Mutating a nanobody against a bacterial GNAT family N-acetyltransferase

A tyrosine at the end of a helix marks the site on this target, a bacterial GNAT family N-acetyltransferase. An aspartate and a lysine precede it, and a methionine-bearing helix and the hydrophobic C-terminus supply much of the remaining surface. Every structure and binding effect described here was predicted by computation rather than measured.

Target sequence: MEAVLLDTTLHIRDHFECEQPSLTAYLKTQASQDVKKRLAACFVIVNDTNHIIGYYTLANHSLDRALVPDKYQKRIPPSYHVPVTLLGRLARDYSAKKTGLGEMLLMDALHRAYQISKNSIGSMAVVVDPIDEKAVLFYDKYGFITLPDSGKMFLPLQTIASLF

Starting nanobody, numbered sequentially: DVQLVESGGGLVQPGGSLRLSCAASGFTSSTLGLGWFRQAPGKEREFIGAIFRETGSIWYAYSEKGRFTISRDNSKNTLYLQMNSLRPEDTAVYYCAALRVDRARGGLYNYWGQGTLVTVSS

Predicted starting complex, target first:
Amino acid sequence: MEAVLLDTTLHIRDHFECEQPSLTAYLKTQASQDVKKRLAACFVIVNDTNHIIGYYTLANHSLDRALVPDKYQKRIPPSYHVPVTLLGRLARDYSAKKTGLGEMLLMDALHRAYQISKNSIGSMAVVVDPIDEKAVLFYDKYGFITLPDSGKMFLPLQTIASLF
Amino acid sequence: DVQLVESGGGLVQPGGSLRLSCAASGFTSSTLGLGWFRQAPGKEREFIGAIFRETGSIWYAYSEKGRFTISRDNSKNTLYLQMNSLRPEDTAVYYCAALRVDRARGGLYNYWGQGTLVTVSS
Repeated sequence: MEAVLLDTTLHIRDHFECEQPSLTAYLKTQASQDVKKRLAACFVIVNDTNHIIGYYTLANHSLDRALVPDKYQKRIPPSYHVPVTLLGRLARDYSAKKTGLGEMLLMDALHRAYQISKNSIGSMAVVVDPIDEKAVLFYDKYGFITLPDSGKMFLPLQTIASLF
Repeated sequence: DVQLVESGGGLVQPGGSLRLSCAASGFTSSTLGLGWFRQAPGKEREFIGAIFRETGSIWYAYSEKGRFTISRDNSKNTLYLQMNSLRPEDTAVYYCAALRVDRARGGLYNYWGQGTLVTVSS
């Protein structure tokens, strides 16, 4: 099962609903505009009838060097802005609850970020901006590190590369 | 420490099938899942797929297109890779891996088995 780029002429999003109303609304009303404006890429997993059951978004992002944990900060020249990949949103439909789709979406996103960083555009880490405590616990479970002062979470591409 | 021992590799003709096994032990609560990788001569290691322990969900790399099936036997702590319609390009050392969270090593880390060689040749 692999996530593919959102195609609004094929993929059915009308009945998508997840635990977070803002993530439900985003897919239904904003995702296609963000894609058209190149503000994000949206990747979806669909069922046998092309109904979207899960999605995530990726975008280029930058972190201040000072926000990176001290352990990793020393590897970065002082004058650099830190290029990262923002995993901006990740959600699954209620119908995919307890199927492990959240884990599959995360792995797909990490694998894709790795391939992009290896082959195309430099990126030092995947960063998430967790929406609530449940999201924090989810990303923490998979080794993401809470960044000081911002509440964002961070997984270095060096770590991600060792998985693949 | 997690221990992983692959078996079942060997010589097989194109179009043939082979089932690999991975005997796994030493799991902790930080072990998130088990997966299969392969490395062909002169190539980078390639992810095939994984099974997550908590949910039993299986994630496959896109390139496999349904020829490979991952399964497990929880009573024996054994991970399987069923490979069908084998091609010469599938010749590689196949590795079992355990995905773990290890804060001392920087968060997330794979523990690797020794590998088992699969040769597909006419």

At the start, the binder's Leu32 and Leu108 rested against that tyrosine, Tyr142. In CDR2, Phe52, Thr55, Ser57 and Trp59 covered the target stretch from Gly100 to His111, while binder Glu54 and Arg103 formed salt bridges with target Lys141 and Asp140, respectively.

Trial 1 changed Leu32 to Gln, Phe52 to Trp, Ser57 to Arg and Asn110 to His, and predicted affinity fell sharply. No reliable complex was modelled. Phe52 had lain against target Glu103 and Met107, and Ser57 had hydrogen-bonded to Glu103, so larger side chains may have crowded this helix, though no single mutation could be blamed.

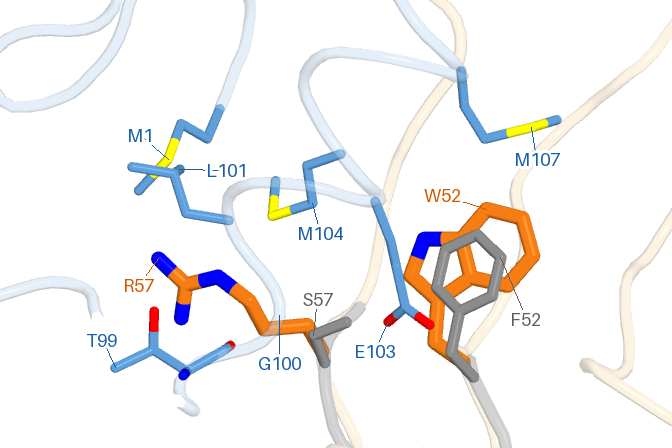
Ser57 to Arg and Phe52 to Trp near target Glu103, Met104 and Met107, with old side chains gray, new ones orange and target residues blue. Throughout, dashed lines are the polar contacts of just the one model drawn; the text counts only contacts that most of the models share.

Trial 2 combined Leu32 to His, Ser57 to Thr, Ala104 to Val and Leu108 to Asp, and ranked far lower than the start. The binder's placement became uncertain. Both leucines had touched target Tyr142, and Leu108 also reached target Leu155 and Leu163, a greasy setting that probably disfavored a carboxylate.

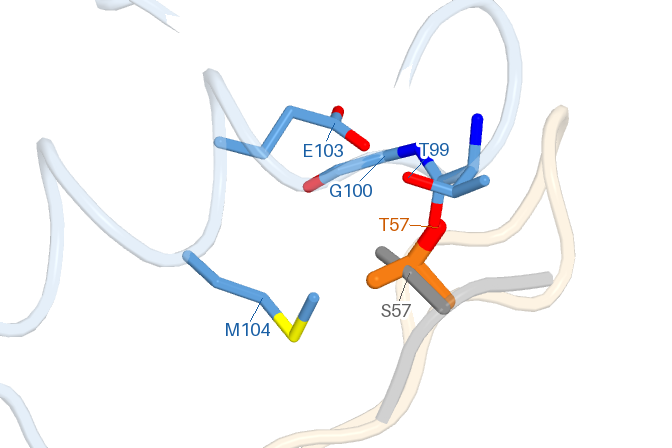
Ser57 to Thr, laid onto the earlier design's pose, beside target Gly100, Glu103 and Met104.

In trial 3, Phe52 to Leu, Ser57 to Ile and Gly107 to Thr lowered predicted affinity greatly. No dependable pose emerged. The ring against target Met107 and the hydroxyl bonded to target Glu103 were both removed, and either loss could have mattered.

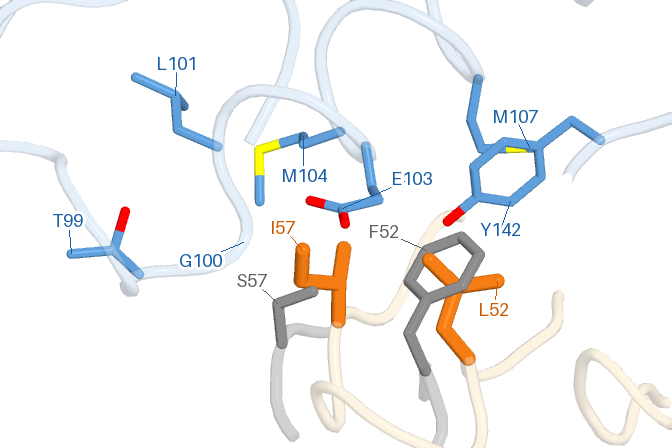
Ser57 to Ile and Phe52 to Leu with target Glu103, Met104, Met107 and Tyr142.

Trial 4, Ser29 to Leu, ranked higher and became the best design so far. This CDR1 position had no lasting contact with the target before or after, so the contacts did not explain the gain.

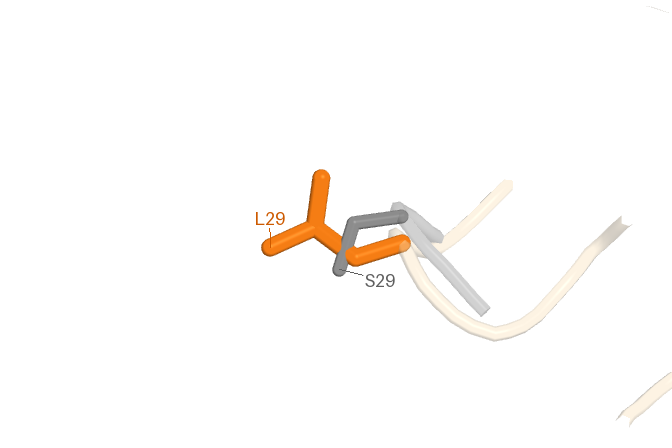
Ser29 to Leu, with no target residue close enough to draw.

Trial 5 changed only Phe52 to Tyr, and predicted affinity dropped steeply. One added hydroxyl left the binder without a trustworthy pose. The ring's place against target Glu103 and Met107 may have offered neither room nor a partner for that group.

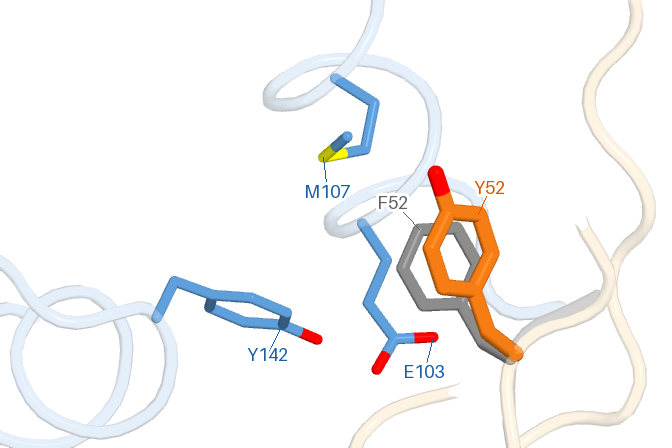
Phe52 to Tyr beside target Glu103, Met107 and Tyr142.

Trial 6 made Phe52 to Leu, Glu54 to Phe and Val101 to Ile, and ranked far lower. The complex could not be modelled with confidence. Besides losing the ring at 52, the binder gave up the charge that had paired with target Lys141, a plausible further cost.

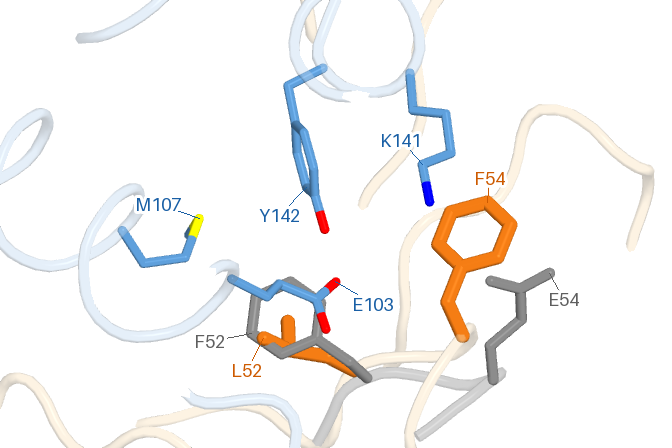
Phe52 to Leu and Glu54 to Phe near target Glu103, Met107, Lys141 and Tyr142.

With Ile58 to Thr, Val101 to Asn and Asn110 to Trp in trial 7, predicted affinity rose greatly, and all three were carried forward. Val101 had leaned on target Tyr142, whereas the asparagine hydrogen-bonded to the backbone of target Asp140 and Lys141. Helix ends often leave carbonyls free for such an amide. Trp110 shifted a backbone hydrogen bond from target Ser162 to Leu163 and also lay against that leucine, while position 58 still only grazed target Met104. The CDR3 changes seemed the likelier contributors, and the gain came despite lost contacts, including the salt bridge from binder Glu44 to target Lys118.

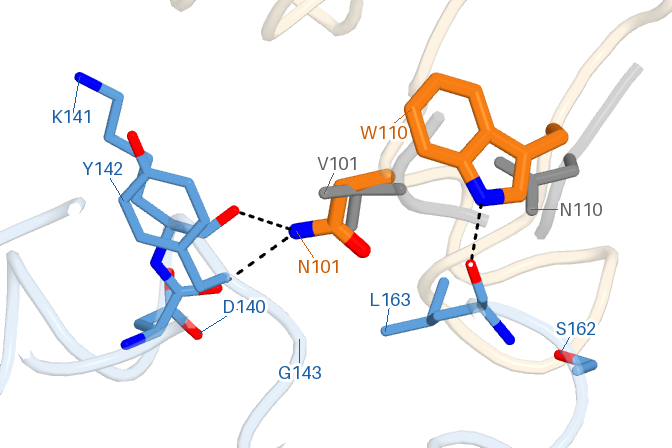
Val101 to Asn and Asn110 to Trp with target Asp140, Lys141, Ser162 and Leu163.

Trial 8, Thr31 to Val, left predicted affinity about level and was not kept. Neither side chain engaged the target steadily.

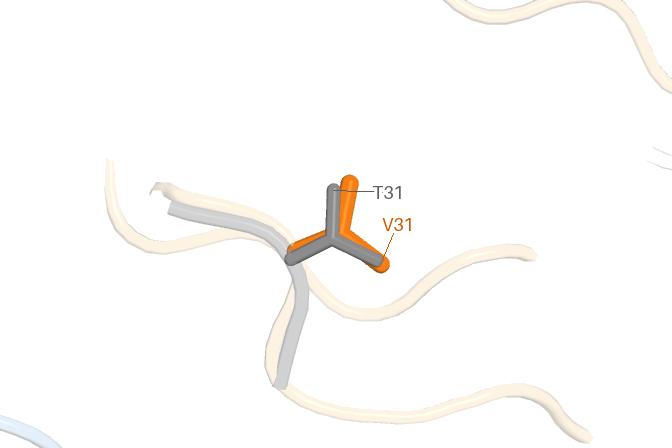
Thr31 to Val, with no target residue near enough to show.

Trial 9, Leu108 to Trp, ranked far lower. The leucine had spanned target Tyr142 and Leu163. The tryptophan left Leu163 and settled on target Lys141 and Tyr142, hydrogen-bonding to the lysine's backbone. Its bulk apparently displaced its neighbors, since binder Leu32 lost target Lys141 and binder Asn101 lost its bond to target Asp140.

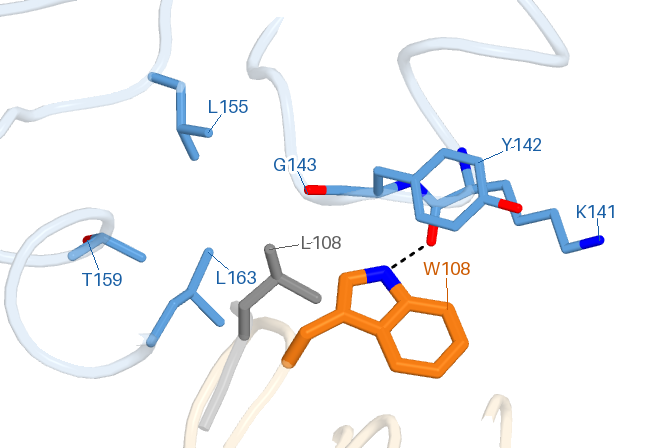
Leu108 to Trp among target Lys141, Tyr142, Leu155 and Leu163.

Trial 10 introduced Ser57 to Thr, Asn101 to Pro and Trp110 to Arg, and predicted affinity fell heavily. Thr57 kept target Met104 but lost the hydrogen bond that serine by then made to the backbone of target Gly100. Pro101 and Arg110 held no steady contacts, so all three positions lost their grip on the target's backbone.

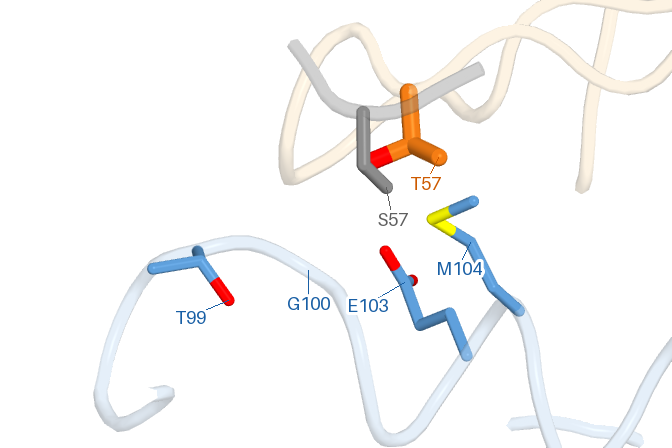
Ser57 to Thr near target Gly100, Glu103 and Met104.

In trial 11, Phe52 to Gly, Ser57 to Asn and Leu108 to Phe ranked far lower. No credible pose remained. Glycine presumably left a hollow where the ring had met target Glu103, Met107 and Tyr142, although its effect was not isolated.

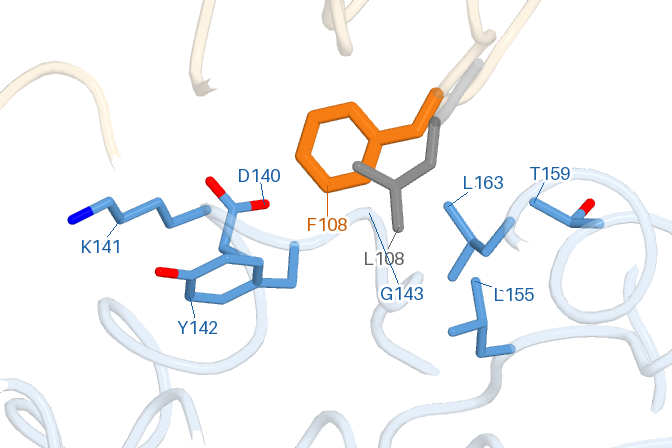
Leu108 to Phe beside target Tyr142, Leu155, Thr159 and Leu163.

Trial 12 joined Thr31 to Val, Ser57 to Asn and Asn101 to Val, ranked about the same, and was set aside. Asn57 preserved the bond to target Gly100 and added one to target Glu103, while Val101 gave up the backbone bonds to target Asp140 and Lys141. Gains and losses may have cancelled.

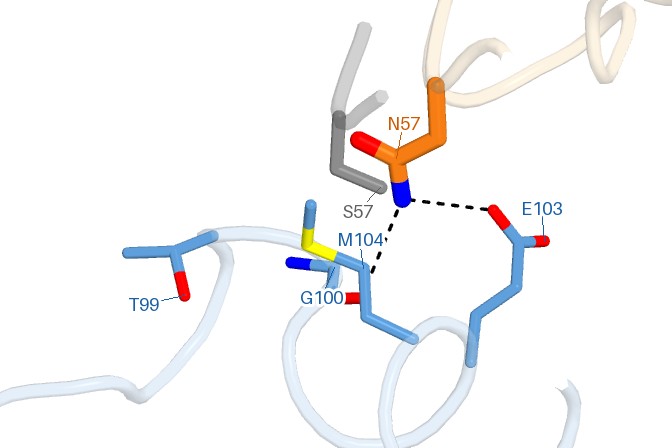
Ser57 to Asn with target Gly100, Glu103 and Met104.

In trial 13, Gly33 to Ala, Arg53 to Val, Thr55 to Val and Arg100 to Ile raised predicted affinity, giving a new best design so far. Only position 55 touched the target steadily. It stayed against target Gly100 and exchanged a hydrogen bond to target Glu103 for packing. The other three may have shaped the binder's loops, so the credit could not be assigned.

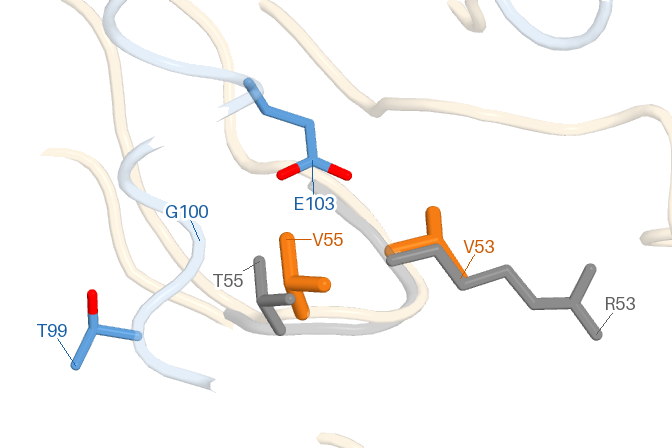
Thr55 to Val and Arg53 to Val with target Thr99, Gly100 and Glu103.

Trial 14 made Glu54 to Asp, Val55 to Thr, Ser57 to Thr and Asn101 to Ile, and predicted affinity fell sharply. Asp54 still paired with target Lys141 but sat near the like charge of target Glu103, which Thr55 only brushed. Thr57 and Ile101 both lost hydrogen bonds to the target's backbone.

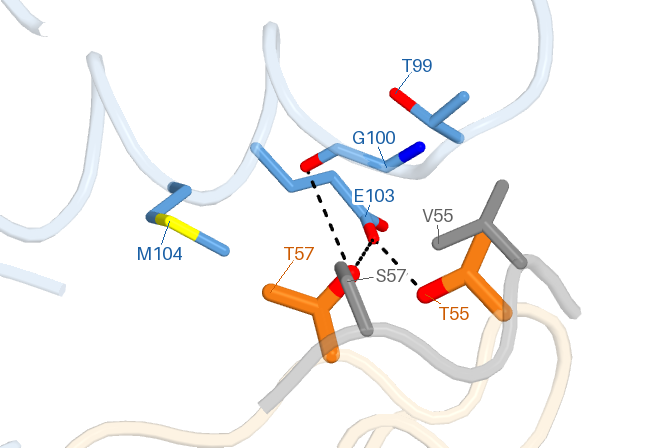
Ser57 to Thr and Val55 to Thr beside target Gly100, Glu103 and Met104.

Trial 15, with Leu32 to Gln, Phe52 to Tyr, Ser57 to His and Trp110 to Leu, ranked far lower. Its pose was too uncertain to read contacts from. Tyr52 alone had done similar harm in trial 5 and may have sufficed here.

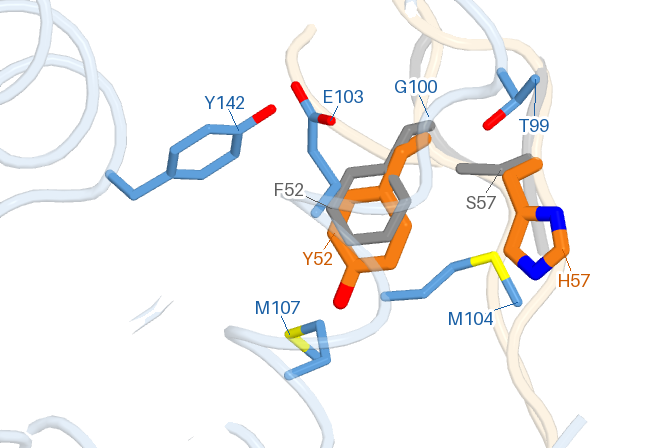
Ser57 to His and Phe52 to Tyr, laid onto the earlier design's pose, near target Glu103, Met104, Met107 and Tyr142.

After Val55 to Leu, Asn101 to Thr and Leu108 to Tyr in trial 16, predicted affinity was much lower. Leu55 moved toward target Lys98 and Thr99, and Tyr108 left target Tyr142 for Thr159 while keeping Leu163. Binder Thr101 lacked the asparagine's backbone bonds and Arg103 lost some of its own, suggesting that CDR3 had loosened from the helix end.

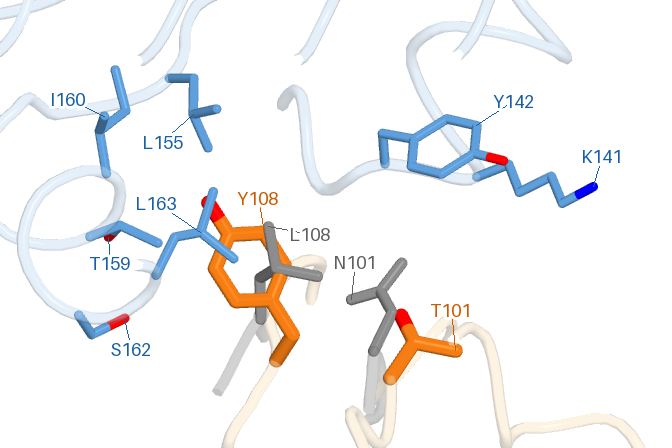
Leu108 to Tyr and Asn101 to Thr with target Lys141, Tyr142, Thr159 and Leu163.

Trial 17, Ser57 to Gln, ranked lower. Glutamine still touched target Gly100 and Met104 but missed the backbone hydrogen bond that serine and asparagine had made, perhaps because it was too long.

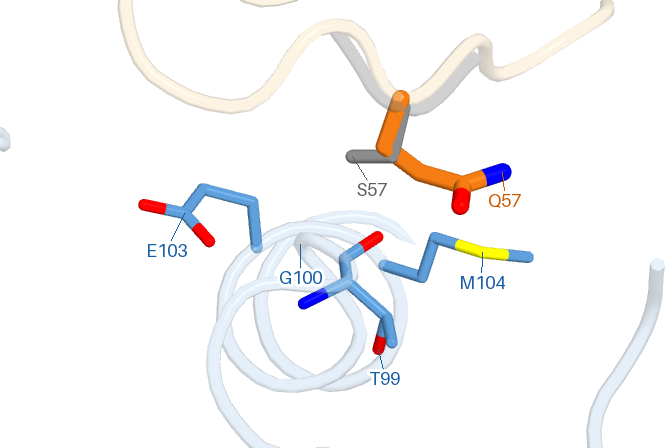
Ser57 to Gln near target Gly100, Glu103 and Met104.

Trial 18 changed Asn101 to Phe, and predicted affinity fell greatly. The ring merely skimmed target Gly143 and could not replace the amide's backbone bonds. Binder Arg103 also lost its salt bridge and hydrogen bond to target Asp140, so the disturbance seemed to spread along the loop.

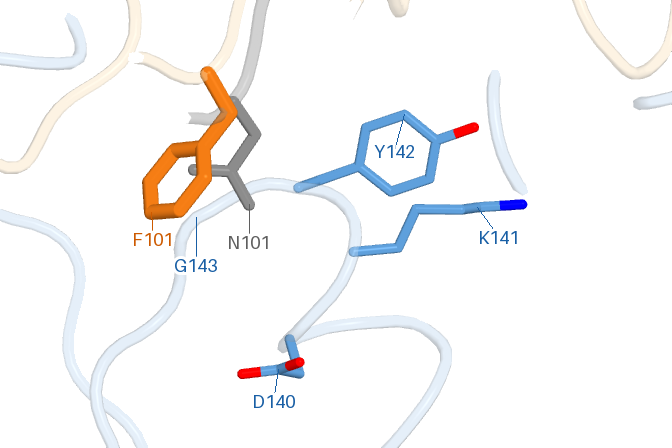
Asn101 to Phe beside target Asp140, Lys141, Tyr142 and Gly143.

The best design overall came from trial 13 and ranked far higher than the start, with a confidently modelled interface. It carried Ser29 to Leu, Gly33 to Ala, Arg53 to Val, Thr55 to Val, Ile58 to Thr, Arg100 to Ile, Val101 to Asn and Asn110 to Trp.

Final nanobody: DVQLVESGGGLVQPGGSLRLSCAASGFTLSTLALGWFRQAPGKEREFIGAIFVEVGSTWYAYSEKGRFTISRDNSKNTLYLQMNSLRPEDTAVYYCAALINDRARGGLYWYWGQGTLVTVSS

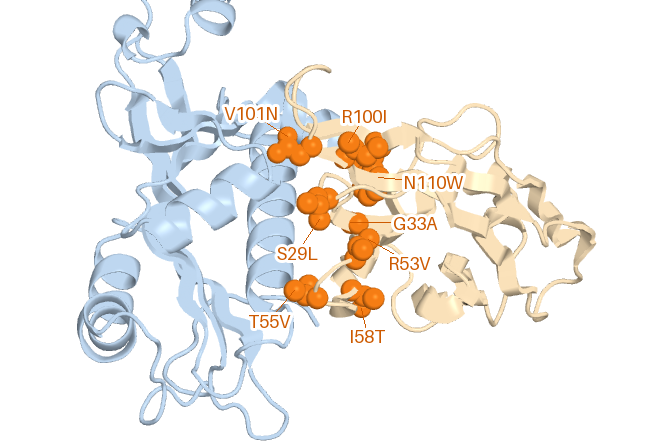
The whole final complex, with the target pale blue, the binder pale orange and side chains that differ from the start as orange spheres.

The predictions favored closely fitted hydrophobic side chains combined with hydrogen bonds to the target's backbone. On the binder, that meant phenylalanine at 52 against target Met107 and Tyr142, leucine at 108 between target Tyr142 and Leu163, and a small polar residue at 57 reaching target Gly100. Asparagine at 101 suited the helix end and tryptophan at 110 covered target Leu163, though they arrived together and valine at 101 was tolerated in one combination. Binder Leu32, Phe47, Val55 and Trp59 added packing, and Glu54 and Arg103 paired with target Lys141 and Asp140, but none was tested alone. Single mutations argued against tyrosine at 52, glutamine at 57, phenylalanine at 101 and tryptophan at 108, and every design that replaced Phe52 or Leu108 ranked far lower.